Researcher: The target is a TNase-like domain-containing protein from Alphaproteobacteria: MAASVERVIDGDTVKMRARIWIDQELVISVRVAGIDAPELFRPKCAAEKARAREAKTFVENFLSSGEAVLRDVAYGKYAGRVVARIEAAGADLGEALVAEGLAVNGARGSWCAGA

The starting binder is a nanobody, numbered sequentially: QVQLQESGGGLVQAGGSLRLSCAASGSFLPLFIMGWYRQAPGKEREFVAGIRLSDRTNYADSVKGRFTISRDNAKNTVYLQMNSLKPEDTAVYYCAVATDYRAYGYYYRASAYDYWGQGTQVTVSS

A model of the two together, with the target as the first chain:
Amino acid sequence: MAASVERVIDGDTVKMRARIWIDQELVISVRVAGIDAPELFRPKCAAEKARAREAKTFVENFLSSGEAVLRDVAYGKYAGRVVARIEAAGADLGEALVAEGLAVNGARGSWCAGA
Amino acid sequence: QVQLQESGGGLVQAGGSLRLSCAASGSFLPLFIMGWYRQAPGKEREFVAGIRLSDRTNYADSVKGRFTISRDNAKNTVYLQMNSLKPEDTAVYYCAVATDYRAYGYYYRASAYDYWGQGTQVTVSS
């Protein structure tokens, strides 16, 4: 499913305009499937906040063309929210975040040193 | 097919400053790491500085506090601001990019980088 970027919210959430038909688009919040990123808005510590800002910057730069492809789209908890894999130029955003150490696969990560 | 063009090199007196630029073109792939290496005559190419998509930066100990790496995403350009230059900084400076996110594990190794510029000469005189 082709999509364009409206706004990066944080390291695992992107507001996108998805093309659902020839000239029809739907504005949705996309959560990156299968990863956990540090919390930007309710961090448990300063280290988590700092890592969350790094993750948001990473996602902004990763999606800087403004164009992406959504794969394995599923309903989220609320209307207008989905869970999907996000790809740009053939690279998977979730995998790239994990490789940078800005997300972990599956389980909730610990982002606070000495906590 | 990434093409890298360095600029900003030249001759400068010790204590002076230079700003290097490197423009990347010809790629639709994310440039996961953009970095600078240098090679002095008779020495191996050494890591100077790198910047990731996260804007996280890394510096060689020999330049830390004197050099600053930055990027401009709109121009696909990386910069190296070099202050308090010393004769030991004399070298050919190379721009390099990594197009595979797996490079994050070894960003300090030249083998992590897929594409390299032709280099720009920096000469620091006494």

Modeller: All structures and binding outcomes here are computed estimates, and none has been measured.

Researcher: What happens to affinity with proline in place of Tyr101, in the binder's CDR3 loop?

Modeller: Predicted affinity falls. Proline removes an aromatic side chain and restricts the backbone, but neither version docks convincingly, so contacts cannot explain the loss.

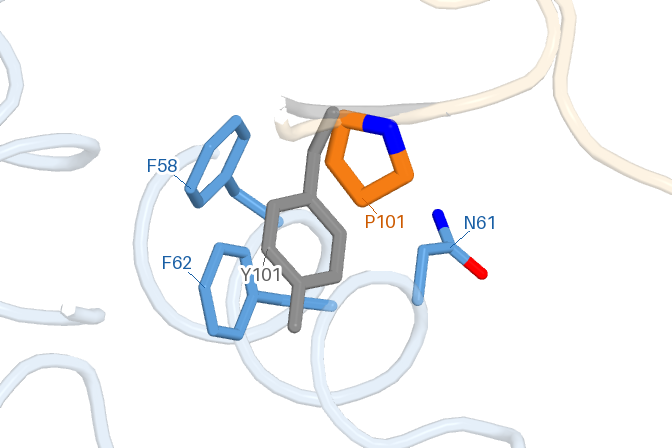
Proline in place of Tyr101, overlaid near target Phe58, Asn61 and Phe62, with the old side chain gray, the new orange and target residues blue. Dashes in these pictures mark polar contacts in a single prediction; the text follows the consensus of the predictions, so the two can differ.

Researcher: Does glutamate in place of Asp100, also in CDR3, strengthen binding?

Modeller: No, predicted binding weakens. The mutation lengthens the side chain and keeps its charge, and the binder's placement stays uncertain.

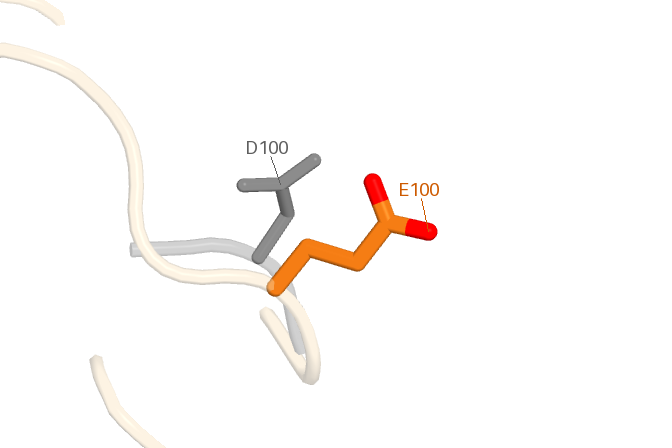
Glutamate in place of Asp100, with no target residue near enough to draw.

Researcher: Is it bad news to put leucine in place of Phe32 in CDR1 and proline in place of Leu53 in CDR2?

Modeller: Yes, in the prediction. An aromatic ring and a backbone NH are lost, though without a reliable complex I can blame neither.

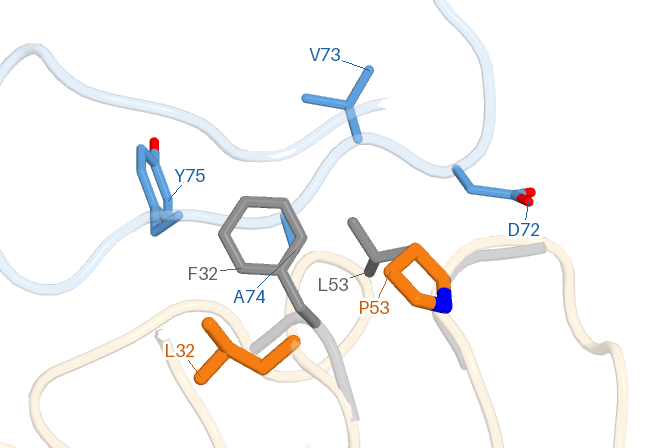
Leucine at 32 and proline at 53, overlaid near target Asp72, Val73, Ala74 and Tyr75.

Researcher: Give me the expected outcome of glutamine in place of Tyr101 with leucine in place of Tyr104.

Modeller: Binding is likely impaired relative to the start. CDR3 gives up two aromatic rings, and no dependable interface emerges.

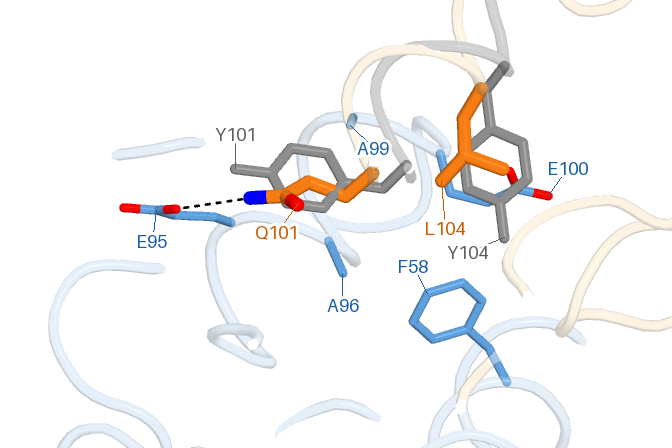
Glutamine at 101 and leucine at 104, with target Phe58, Ala96, Ala99 and Glu100.

Researcher: What would you expect from tyrosine in place of Leu53, threonine in place of Asp55 and serine in place of Tyr104?

Modeller: Expect weaker binding. CDR2 gains bulk and loses a charge while CDR3 loses a ring, but the docking is too doubtful to say which matters.

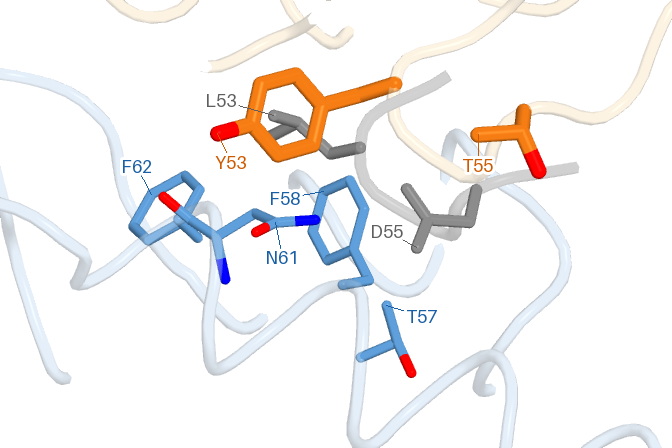
Tyrosine at 53 and threonine at 55, with target Thr57, Phe58, Asn61 and Phe62.

Researcher: Would you keep asparagine in place of Tyr101 or drop it?

Modeller: Drop it; predicted binding suffers. A smaller polar side chain here leaves the binder without a clear position on the target.

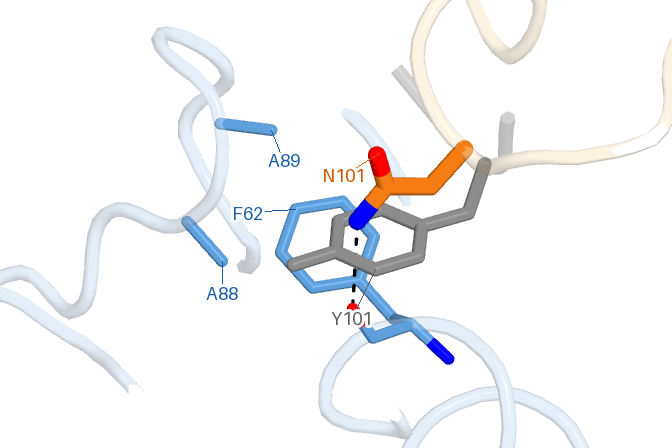
Asparagine in place of Tyr101, overlaid near target Phe62, Ala88 and Ala89.

Researcher: How does affinity respond to leucine in place of Phe32, glycine in place of Arg56 and phenylalanine in place of Tyr101?

Modeller: Computed affinity falls. This round trims all three loops, including a positive charge in CDR2, and offers no trustworthy contacts to interpret.

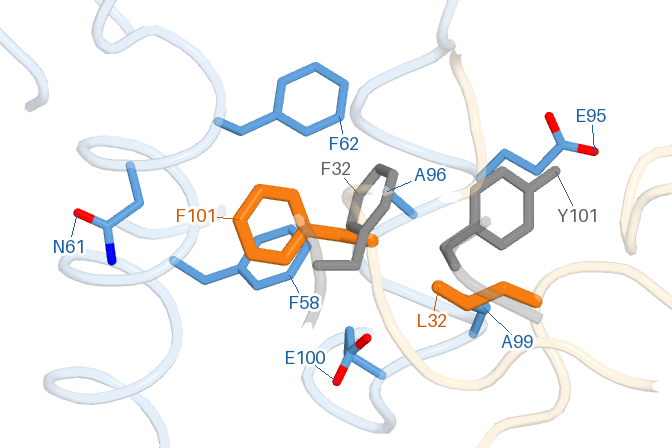
Phenylalanine at 101 and leucine at 32, with target Phe58, Phe62, Ala96 and Glu100.

Researcher: Does tyrosine in place of Leu53, by itself, give stronger binding?

Modeller: No, modelled binding weakens. The larger ring brings no settled interface, so the reason is unclear. The starting binder remains the best design so far.

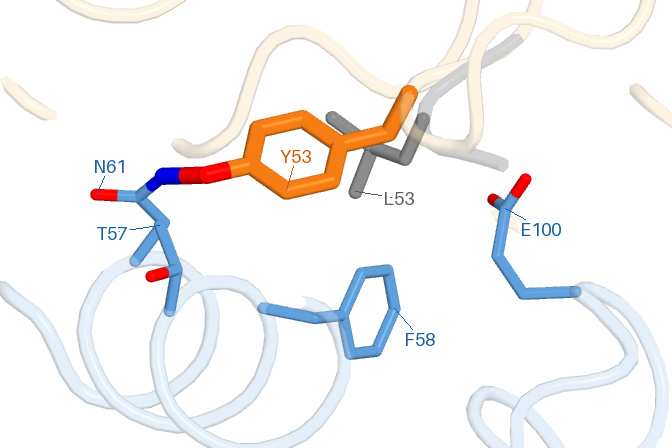
Tyrosine in place of Leu53, overlaid near target Thr57, Phe58, Asn61 and Glu100.

Researcher: Is proline in place of Tyr101, together with proline in place of Ala103, bad for binding?

Modeller: No, the prediction improves, and both mutations carry forward. A credible complex now appears, with Pro101 against the target's helical Ala96 and Ala99, and Pro103 just grazing Ala99. The prolines may stiffen CDR3 into a shape that fits over these small side chains. Pro101 alone did worse, so Pro103 seems necessary, though it may not be sufficient.

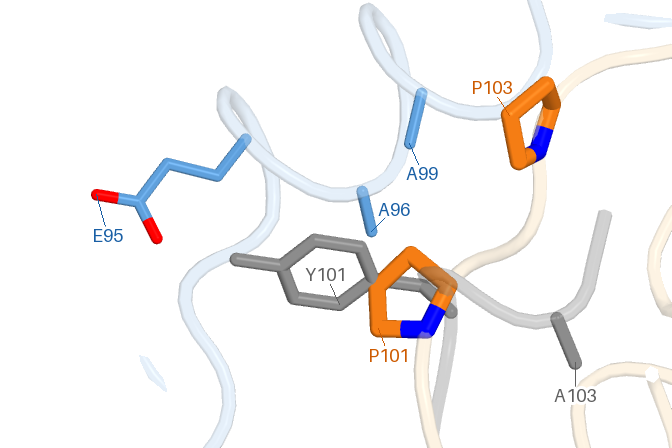
Prolines at 101 and 103, with target Glu95, Ala96 and Ala99.

Researcher: What is the outlook for phenylalanine in place of Ser54 with lysine in place of Arg56, both in CDR2?

Modeller: Binding is likely much poorer than for the best design so far. The binder's Ser54 rested against the target's Glu54, which also formed a salt bridge with binder Arg56. Now the docking becomes unreliable. The ring may be too large, or lysine may bridge less well.

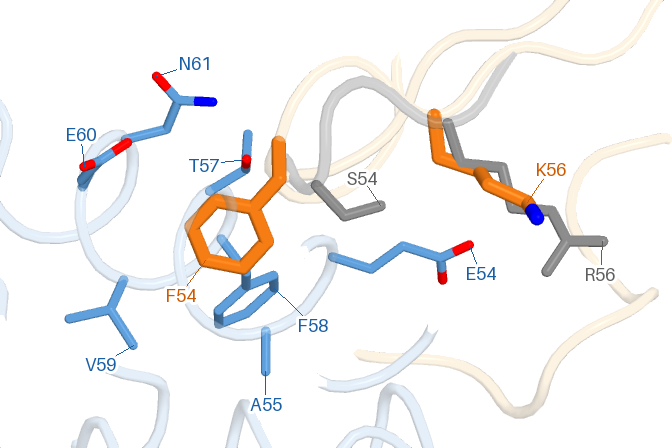
Phenylalanine at 54 and lysine at 56, overlaid near target Glu54, Thr57 and Phe58.

Researcher: What should I expect from leucine in place of Asp55?

Modeller: Expect stronger binding, so Leu55 stays. Both side chains lie against the target's helical Thr57. Leucine probably suits that threonine's methyl group better, and it removes a negative charge near target Glu54.

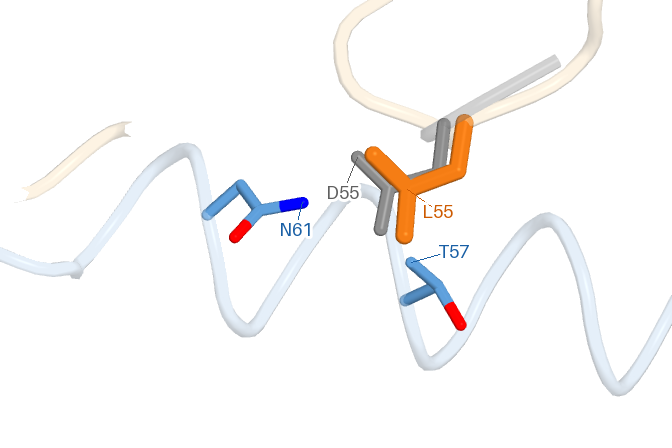
Leucine in place of Asp55, with target Thr57 and Asn61.

Researcher: Keep or drop threonine in place of Ser54?

Modeller: Drop it; predicted binding suffers badly. Serine sat against target Glu54, yet one added methyl group leaves no convincing complex. Taken with the phenylalanine variant, this suggests very little spare room.

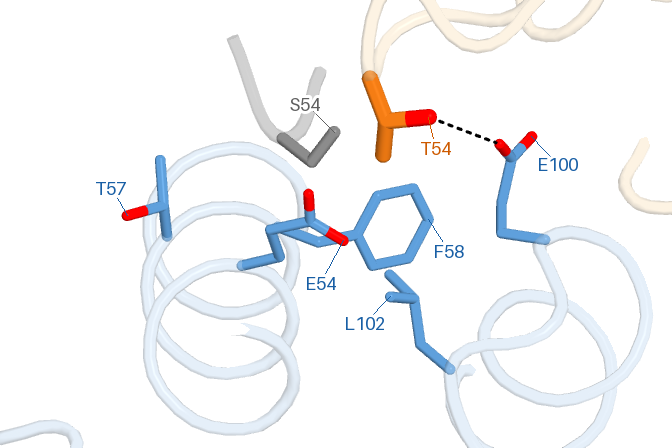
Threonine in place of Ser54, with target Glu54, Thr57, Phe58 and Glu100.

Researcher: What does isoleucine in place of Pro30, in CDR1, do to affinity?

Modeller: Predicted affinity rises sharply, and Ile30 is kept. Proline contacted target Phe62. Isoleucine holds that contact and extends to Ala88 and Ala89 in a neighbouring target loop, so it probably covers this hydrophobic patch more fully.

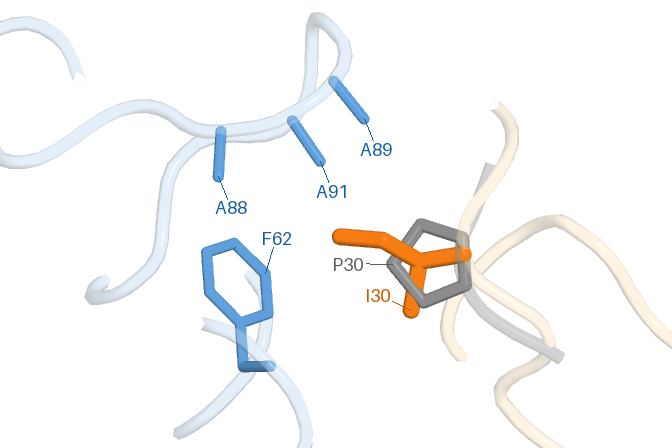
Isoleucine in place of Pro30, with target Phe62, Ala88, Ala89 and Ala91.

Researcher: Does glutamate in place of Ser54 with methionine in place of Arg56 bind more strongly than the best design so far?

Modeller: No, predicted binding weakens greatly, and the binder loses its defined placement. Ser54 was nestled against target Glu54 and Phe58, where glutamate would add bulk and a repelling charge. Methionine removes Arg56's unfavourable closeness to target Arg51, but also its salt bridge to Glu54. Either mutation could be responsible.

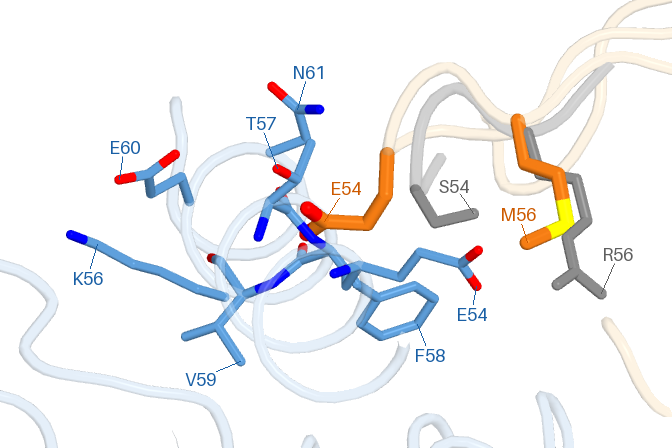
Glutamate at 54 and methionine at 56, overlaid near target Glu54, Thr57 and Phe58.

Researcher: Is it bad news to combine glycine in place of Phe28, tyrosine in place of Phe32 and isoleucine in place of Tyr107?

Modeller: No, it is good news for predicted binding, and all three carry forward. In CDR1, position 28 only brushes target Ala89 either way, and Tyr32 keeps the old ring's contacts with target Phe58, Phe62 and Ala96. Position 107 in CDR3 has no lasting contact before or after. The gains appear elsewhere: binder Pro101 picks up packing against target Ala99 and Glu100, and binder Arg102 makes a backbone hydrogen bond to that glutamate. CDR3 may be seated better, but no single mutation can be credited.

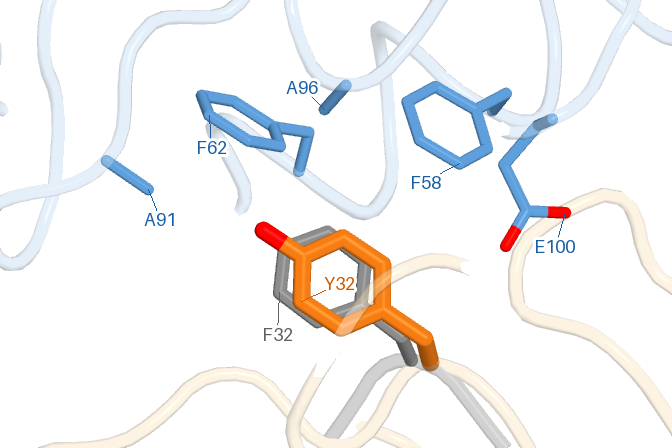
Tyrosine in place of Phe32, with target Phe58, Phe62, Ala96 and Glu100.

Researcher: What outcome do you expect for asparagine in place of Leu53 with isoleucine in place of Tyr104?

Modeller: Binding is likely far weaker, and the docking turns uncertain. Leu53 lay against target Phe58, Asn61 and Phe62, with a backbone hydrogen bond to Asn61. Tyr104 leaned on target Arg51 and hydrogen-bonded to it. Asparagine is probably too polar for the aromatic patch, and isoleucine lacks tyrosine's ring and hydroxyl, but their effects cannot be separated.

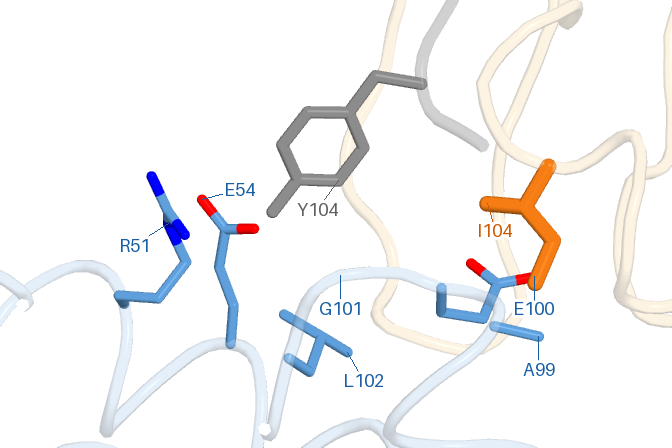
Isoleucine in place of Tyr104, overlaid near target Arg51, Glu54 and Glu100.

Researcher: Which design is best overall?

Modeller: The one carrying Gly28, Ile30, Tyr32, Leu55, Pro101, Pro103 and Ile107. It has a confidently modelled interface and is predicted to bind far better than the start.

Its sequence is: QVQLQESGGGLVQAGGSLRLSCAASGSGLILYIMGWYRQAPGKEREFVAGIRLSLRTNYADSVKGRFTISRDNAKNTVYLQMNSLKPEDTAVYYCAVATDPRPYGYIYRASAYDYWGQGTQVTVSS

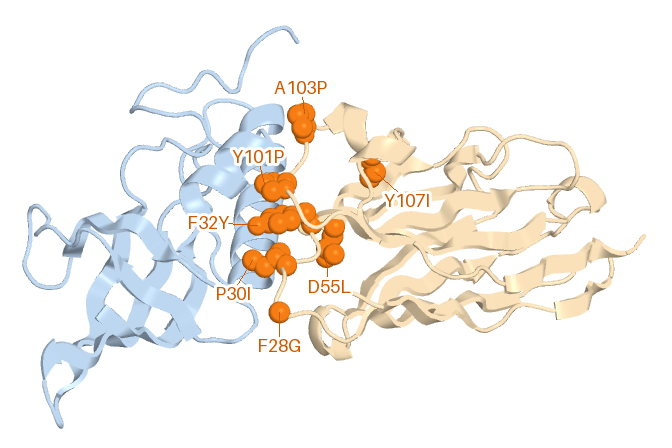
The whole final complex, with the target pale blue, the binder pale orange and side chains that differ from the start as orange spheres.

Researcher: What does this target want from a binder?

Modeller: The predictions favor hydrophobic cover for a mostly helical face. Binder Ile30 meets target Phe62 and Ala89, an aromatic ring at 32 spans Phe58, Phe62 and Ala96, and Leu53 covers both phenylalanines. Leucine at 55 suits target Thr57. In CDR3, prolines at 101 and 103 are favored together, with Pro101 against target Ala96, Ala99 and Glu100.

Polar partners surround that core. Binder Arg52 and Arg56 form salt bridges with target Glu100 and Glu54 respectively, and Arg102 makes a backbone hydrogen bond to Glu100. Binder Tyr104 hydrogen-bonds to target Arg51, while Leu53 and framework Asn73 bond to target Asn61.

The predictions argue against anything larger than serine at binder position 54, and against returning to aspartate at 55. They also favor leaving Leu53, Arg56 and Tyr104 alone, although the last two were only ever changed alongside other residues.